Scientist: The target is a DUF2479 domain-containing protein from Eubacteriales: MKINEIKALDYQTDGDLLTIPFAETSVEAVLALDSAVLTVKTDAGDPVEVLAGYALKTATVAAADPTSVTAVYTRAVDGTAAALDTISARLVESEKENKLLKAQVSAATERSDFIEDCIAEMAVQVYNDEV

The starting binder is a nanobody: QVQLVESGGGLVQTGDSLRLSCAASGRTSSIELMGWFRQAPGKERELVAAISKNEIILYYADFAKGRFTISRDNAKNMLYLRMSSLKPEDTAVYYCAAGRSVEDMLRAEEYDYWGQGTQVTVSS

Predicted structure:
């Protein structure tokens, strides 16, 4: 799975704590993440869940594998966290709609190209018949 | 132009706790990384723990996990190492260090500024 754009092996919640074992990354990349909104994605990039209202507390590097970074976040308990959960759910739905719209636009483009090819073929037939 | 001054070292007994302090002064705005190193007689310096400028803990050595806690107070420009359950093996000179990047933080060469060190001696 991915969280935002970084490979993650899993994520676990325990009360206000969120633990993410990131892989194939660096501590600098993990520190640069905007942890206010963390988007859980499949390996194919499809959004599954949004984790909102977390603040990073630790980002520890494994000495044996510096590309493995375990991040621990804490969640603020207030009205802002609840608002972020609502916005996060809407964002996931909007991203799903956007993906569907892109597929529809792609299909419409393919149909338009096919129609143009058909018009060109008919124009050739008309020309040949007049002779 | 960053100065680091350690304090809080001393002679303690096995099982005791001790808190080391490091006061940072000068142009501290360029510091992205702070850490504690230790050097026992005849050994190379080794990183004990590291923390970012935003108080994100970045590293604990295996011997420190569960016993030592790194923290910092940015308002006071202070770095701390709380050591508990001290063992004779923890006897060393402890150094406060600071660097301008978190990249390669495990390497002492990435730390541009160093304190004079404070001696911690743990008796049996």
């Amino acid at each position: 799975m991915k969280i935002n754009e970084i490979k993650a092996l899993d994520y676990q919640t325990d009360g206000d704590l969120l633990t993410i074992p990131f892989a194939e990354t660096s501590v600098e990349a993990v520190l640069a993440l905007d942890s206010a909104v963390l988007t859980v994605k499949t390996d194919a990039g499809d959004p599954v869940e949004v984790l909102a209202g977390y603040a990073l507390k630790t980002a520890t590097v494994a000495a044996a594998d510096p590309t493995s970074v375990t991040a621990v976040y804490t969640r603020a308990v207030d009205g802002t966290a609840a608002a972020l959960d609502t916005i996060s759910a809407r964002l996931v739905e909007s991203e799903k709609e956007n993906k569907l719209l892109k597929a529809q636009v792609s299909a419409a483009t393919e149909r338009s190209d096919f129609i143009e090819d058909c018009i060109a073929e008919m124009a050739v037939q008309v020309y040949n018949d007049e002779v | 132009q960053v100065q680091l001054v350690e304090s809080g070292g001393g002679l303690v007994q096995t099982g005791d706790s001790l808190r080391l302090s490091c006061a940072a002064s000068g142009r501290t705005s360029s510091i992205e990384l702070m850490g504690w190193f230790r050097q026992a007689p005849g050994k190379e310096r080794e990183l004990v723990a590291a923390i970012s400028k935003n108080e994100i803990i970045l590293y604990y050595a295996d011997f420190a996990k569960g016993r030592f806690t790194i923290s910092r107070d940015n308002a006071k420009n202070m770095l701390y190492l709380r050591m508990s359950s001290l063992k004779p093996e923890d006897t060393a000179v402890y150094y406060c260090a600071a660097g301008r990047s978190v990249e390669d933080m495990l390497r002492a060469e990435e730390y541009d500024y160093w304190g004079q060190g404070t001696q911690v001696t743990v008796s049996s």

Where do they meet?

Colleague: At target helix residues Val27, Glu28 and Leu31, a strand from Leu56 to Val61, and loop residues Ala63, Ala64 and Pro66. The binder's CDR2 pairs with the strand, while CDR3 reaches the helix and loop. Numbering is sequential along each chain, not an antibody scheme. Every structure and binding outcome here is computed, and none is measured.

Scientist: Each round mutates the baseline, the best binder so far. Initially, Ile56 rests against target Leu31 and Leu56 through Ala59, Tyr59 grazes target Thr60, Val61 and Ala63, and Ser101 has no steady partner. Does Ile56Val + Tyr59Ile + Ser101Thr make the binder stick better?

Colleague: Yes, predicted binding improves greatly, making this the baseline. Val56 touches target Leu56 and forms a backbone hydrogen bond with target Ala59, Ile59 meets target Ala63, and Thr101 stays unengaged. The pose shifts, bringing binder Ile57 onto target Val27 and Leu31. Smaller side chains may let CDR2 settle better, though no mutation is isolated.

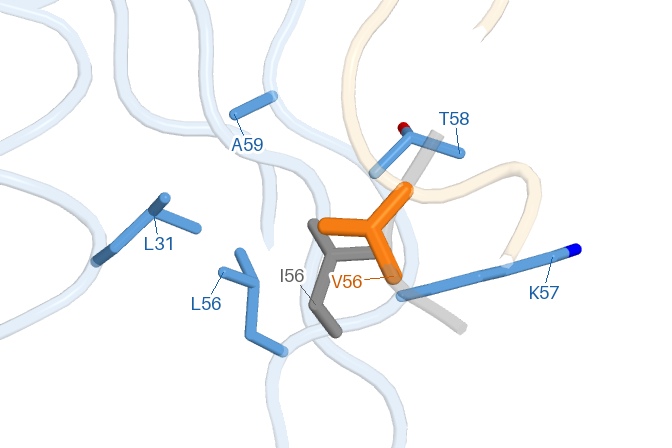
Ile56Val beside target Leu31 and Leu56 through Ala59, with the old side chain gray, the new one orange and target residues blue. Here and below, any dashes link polar atoms that lie close in one sampled model; the text goes by what most predictions agree on, which may be fewer bonds.

Scientist: Ile57 now touches target Val27 and Leu31, Ile59 target Ala63, and Leu106 target Ala63 and Pro66. Is Ile57Pro + Ile59Val + Leu106Ile worse than the baseline?

Colleague: Yes, it is predicted to be far worse and is dropped. No reliable pose emerges. Proline lacks a backbone NH and could disrupt strand pairing, but the other mutations may contribute.

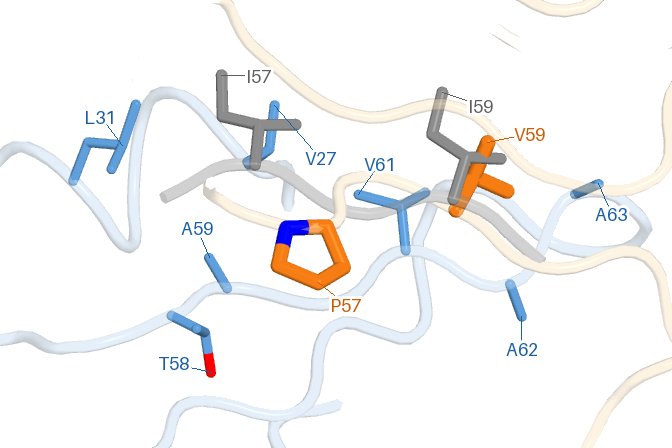
Ile57Pro and Ile59Val laid onto the earlier pose, near target Val27, Leu31 and Ala63.

Scientist: Leu58 lies against target Thr58 and Thr60, with backbone hydrogen bonds to target Ala59 and Val61. Say what Leu58Phe does to the interaction.

Colleague: Nothing notable; the modelled interaction holds, and the baseline keeps leucine. Phenylalanine makes the same contacts, suggesting that either hydrophobic side chain can cover these threonines.

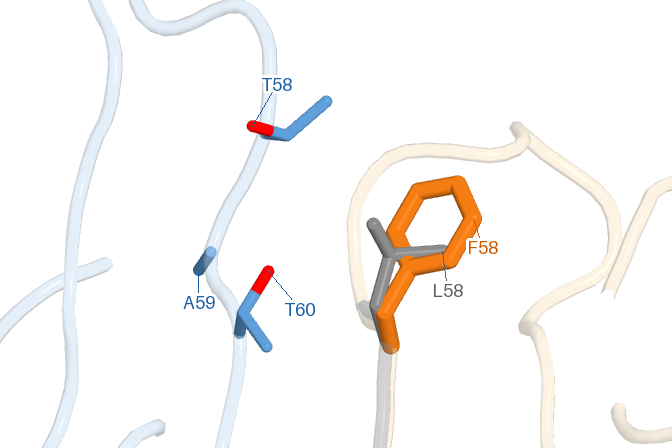
Leu58Phe beside target Thr58, Ala59 and Thr60.

Scientist: With Ile57 on target Val27 and Leu31, and Leu106 on target Ala63 and Pro66, does Ile57Val + Leu106Trp strengthen binding?

Colleague: Yes, predicted binding improves, and both carry forward. Val57 keeps both helix contacts, Trp106 concentrates on target Pro66, and binder Ile59 gains target Val61. Aromatic rings often stack well on proline, though valine's fit could matter too.

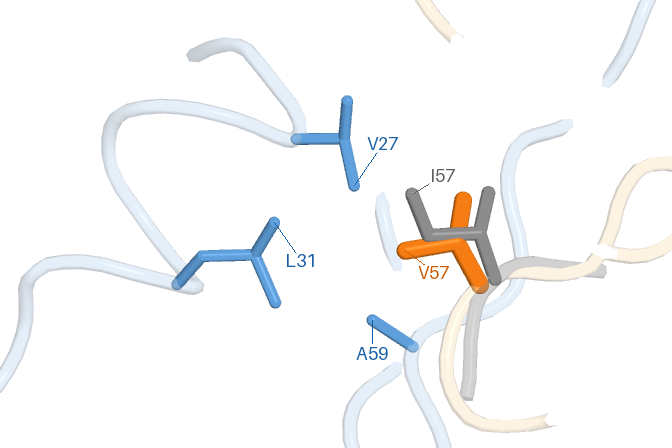
Ile57Val near target Val27, Leu31 and Ala59.

Scientist: Val57 sits against target Val27 and Leu31. Is Val57Met a weaker binder?

Colleague: Yes, far weaker in the prediction, so valine stays. Methionine touches the same residues, so the contacts don't explain it. Perhaps a long, flexible chain fits less well than compact, strand-favoring valine.

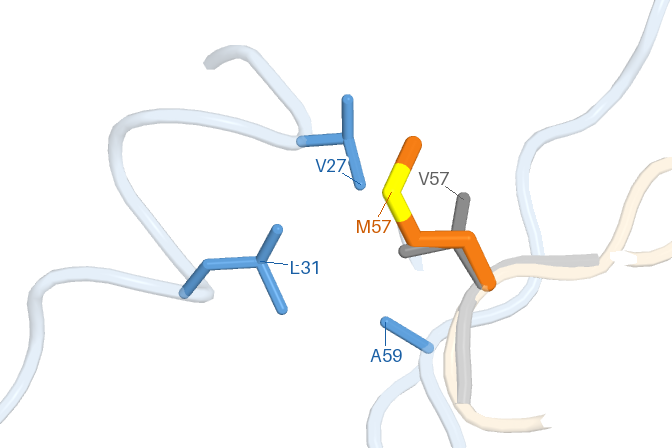
Val57Met near target Val27, Leu31 and Ala59.

Scientist: Val102 has no steady target contact in this baseline. What does Val102Ile do?

Colleague: It tightens the predicted interaction and joins the baseline. Ile102 just brushes target Val27 and Leu31, so the extra carbon may help cover that hydrophobic patch.

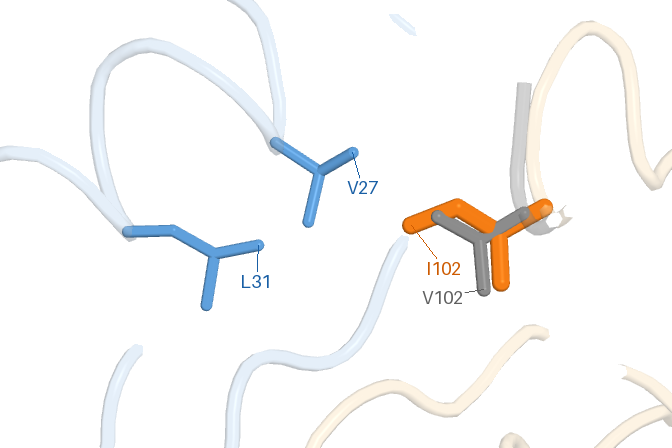
Val102Ile near target Val27 and Leu31.

Scientist: Val57 contacts target Val27 and Leu31, while Leu58 covers target Thr58 and Thr60. Does Val57Gln + Leu58Met improve binding?

Colleague: No, predicted binding is much worse, and the baseline stands. The variant has no dependable pose. A polar amide probably suits the hydrophobic helix patch poorly, though methionine's share is unknown.

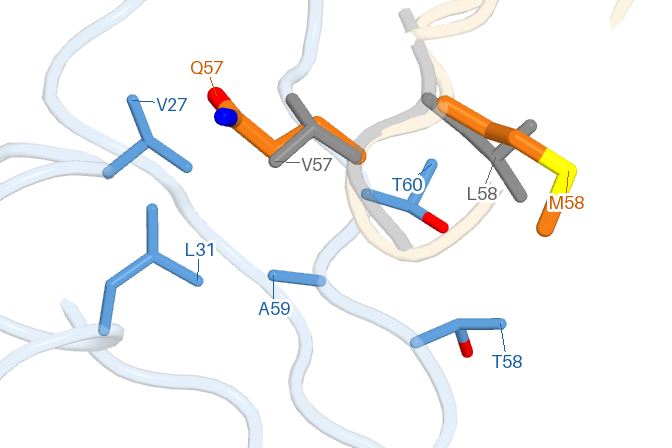
Val57Gln and Leu58Met laid onto the earlier pose, near target Val27, Leu31, Thr58 and Thr60.

Scientist: Leu58 covers those same threonines, and Ile59 touches target Val61 and Ala63. Is Leu58Gln + Ile59Phe worse than the baseline?

Colleague: Yes, far worse by prediction, so neither is kept. The model cannot place it with confidence. Glutamine may weaken hydrophobic packing, or phenylalanine may crowd the strand's end.

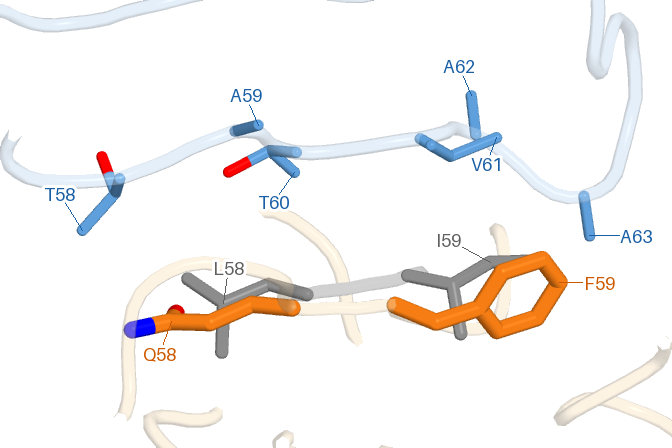
Leu58Gln and Ile59Phe beside target Thr58 through Ala63.

Scientist: Leu58 still lies on target Thr58 and Thr60, Glu103 grazes target Glu28, and Met105 has no steady partner. Say what Leu58Phe + Glu103His + Met105Leu does.

Colleague: It tightens the modelled interaction, and all three enter the baseline. Phe58 keeps leucine's contacts, His103 hydrogen bonds to target Glu28, and Leu105 brushes target Val61. Binder Tyr60 loses its backbone bonds to target Val61 and Ala63. Replacing like-charge repulsion with a hydrogen bond is a plausible reason, especially as Leu58Phe alone was neutral earlier, but Leu105 may contribute.

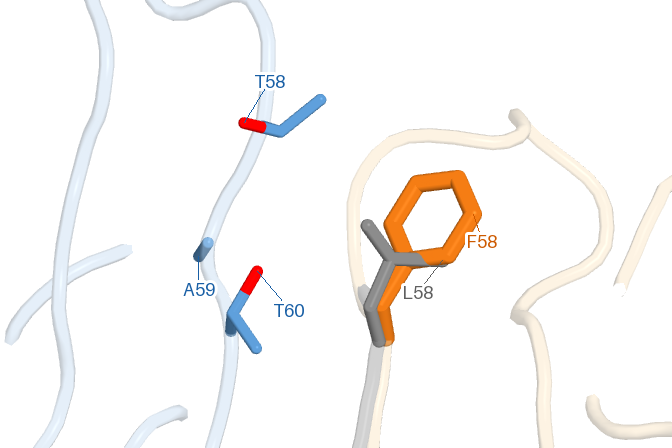
Leu58Phe beside target Thr58, Ala59 and Thr60.

Scientist: Val56 touches target Leu56 and Thr58, Val57 target Val27 and Leu31, and Phe58 target Thr58 and Thr60. Does Val56Ile + Val57Ile + Phe58Leu stick better?

Colleague: No, predicted binding falls sharply, and it is set aside. All three keep their partners, leaving the loss unexplained by contacts. Two larger side chains might crowd the junction of strand and helix.

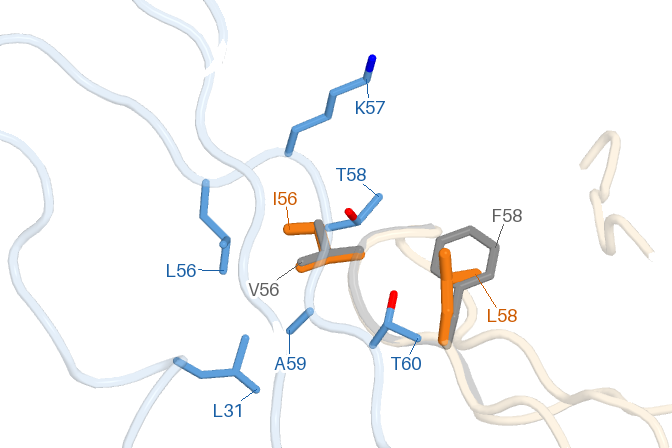
Val56Ile and Phe58Leu near target Leu31 and Leu56 through Thr60.

Scientist: Phe58 rests on the target's threonines, and Ile59 on target Val61 and Ala63. Is Phe58Tyr + Ile59Val worse?

Colleague: Yes, the prediction is worse, so the baseline is unchanged. Both retain their contacts, while binder Tyr60 regains a backbone bond to target Ala63 and Trp106 reaches target Val61. The added hydroxyl or shorter side chain may cost something the contacts don't reveal.

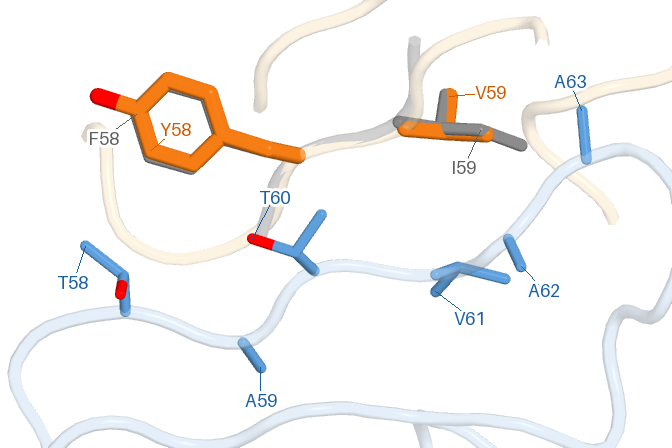
Phe58Tyr and Ile59Val beside target Thr58 through Ala63.

Scientist: Val57 meets target Val27 and Leu31, Ile59 target Val61 and Ala63, and Ile102 lightly touches target Val27, Glu28 and Leu31. What does Val57Met + Ile59Phe + Ile102Lys do?

Colleague: It greatly loosens the predicted interaction and is discarded. No convincing pose forms. Val57Met was already costly alone, so this says little about the other two.

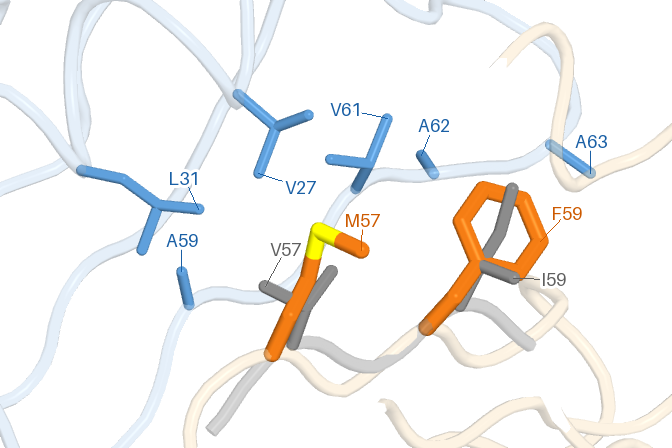
Val57Met and Ile59Phe near target Val27, Leu31, Val61 and Ala63.

Scientist: Val56 contacts target Leu56 and Thr58, Ile59 target Val61 and Ala63, and Trp106 target Pro66. Does Val56Pro + Ile59Val + Trp106Asp help binding?

Colleague: No, computed binding is far worse, and none is retained. Pro56 keeps the backbone bond to target Ala59 and adds contact with target Lys57, while Val59 keeps its partners. Asp106 touches target Ala63 instead of Pro66. Trading a broad ring for a charge beside this nonpolar loop may be part of the cost.

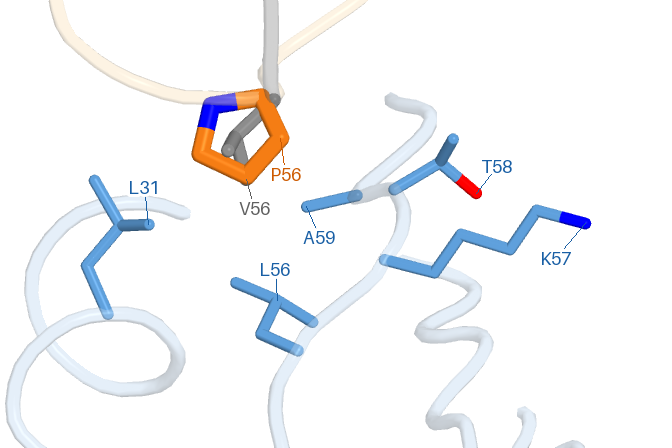
Val56Pro near target Leu31 and Leu56 through Ala59.

Scientist: Val56 lies on target Leu56 and Thr58, His103 bonds to target Glu28, and Trp106 covers target Pro66. Is Val56Ile + His103Glu + Trp106Leu worse than the baseline?

Colleague: Yes, it is expected to bind far worse and is dropped. Ile56 keeps its partners, Leu106 touches target Ala63 and Pro66, and Glu103 only grazes target Glu28. Binder Ile59 loses target Val61, though Tyr60 regains both backbone bonds. Renewed repulsion between glutamates and the missing tryptophan could both matter.

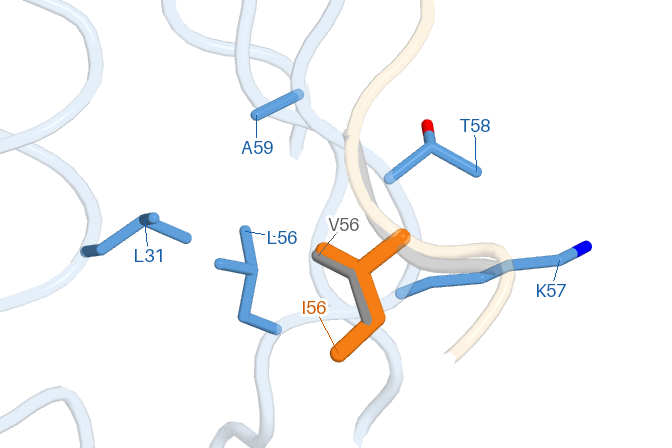
Val56Ile near target Leu31 and Leu56 through Ala59.

Scientist: Val57 touches target Val27 and Leu31, His103 bonds to target Glu28, and Leu105 skims target Val61. Say what Val57Ile + His103Tyr + Leu105Phe does.

Colleague: It loosens the modelled interaction considerably, so the baseline stays. Ile57 keeps its partners, Tyr103 touches target Glu28 without the hydrogen bond, and Phe105 reaches target Val61 and Pro66. Binder Tyr60 also gains contacts. The added packing may not offset the lost bond or extra bulk at 57.

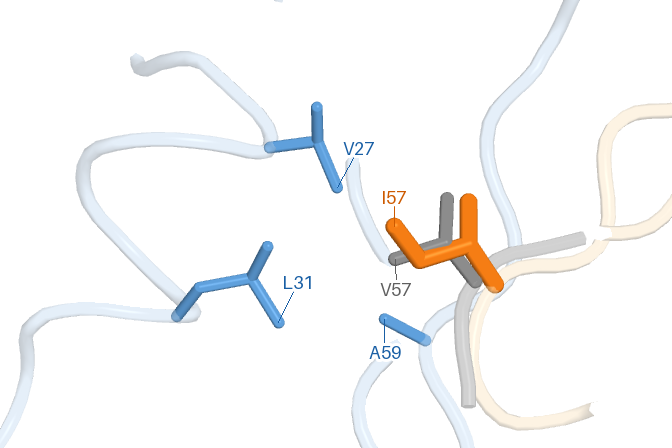
Val57Ile near target Val27, Leu31 and Ala59.

Scientist: Phe58 covers target Thr58 and Thr60. Does Phe58Tyr alone improve binding?

Colleague: No, predicted binding worsens, and phenylalanine stays. The contacts are unchanged and offer no explanation. The hydroxyl may give up water without finding a partner, which could also account for the loss with Phe58Tyr + Ile59Val.

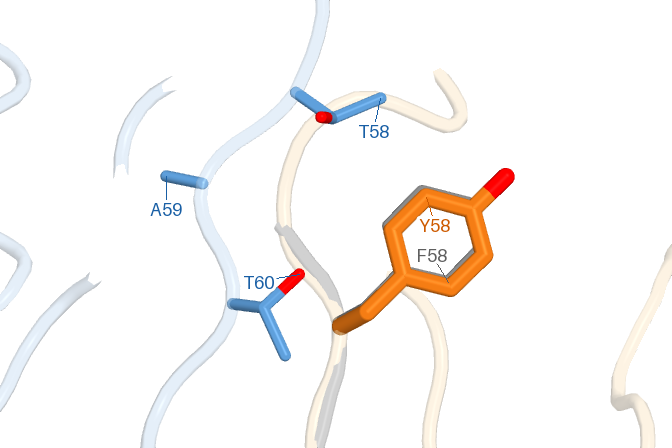
Phe58Tyr beside target Thr58, Ala59 and Thr60.

Scientist: Val57 rests against target Val27 and Leu31. Is Val57Tyr worse than the baseline?

Colleague: Yes, it is predicted to be far worse, so valine remains. No trustworthy pose appears. As with methionine, the side chain is probably too large for the space beside the helix.

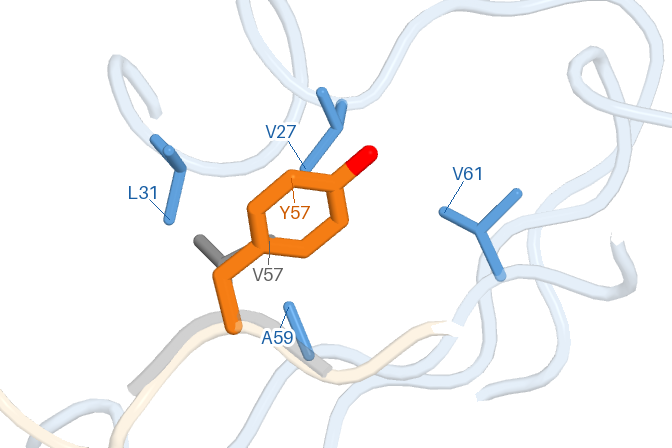
Val57Tyr near target Val27, Leu31, Ala59 and Val61.

Scientist: Which design comes out best overall?

Colleague: The round nine baseline, with a confidently modelled interface and far better predicted binding than the start: QVQLVESGGGLVQTGDSLRLSCAASGRTSSIELMGWFRQAPGKERELVAAISKNEVVFIYADFAKGRFTISRDNAKNMLYLRMSSLKPEDTAVYYCAAGRTIHDLWRAEEYDYWGQGTQVTVSS

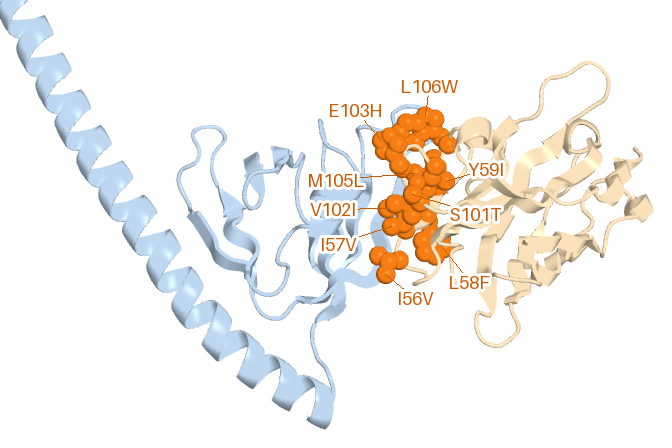
The whole final complex, with the target pale blue, the binder pale orange and side chains that differ from the start as orange spheres.

Scientist: What does this target want from a binder?

Colleague: The predictions favor a CDR2 that hydrogen bonds through its backbone to target Ala59 and Val61 and carries closely fitted hydrophobic side chains. That means valine at binder 56 against target Leu56 and Thr58, valine at 57 against target Val27 and Leu31, phenylalanine or leucine at 58 over the threonines, and isoleucine at 59 against target Val61 and Ala63.

In CDR3, they favor isoleucine at 102 near the helix, histidine at 103 bonding to target Glu28, and tryptophan at 106 on target Pro66. The choices at 56, 59, 103 and 106 rest only on combined mutations.

They argue most directly against long or bulky residues at 57 and tyrosine at 58. More tentatively, they disfavor proline or glutamine in this CDR2 stretch, phenylalanine at 59, and acids at 103 or 106.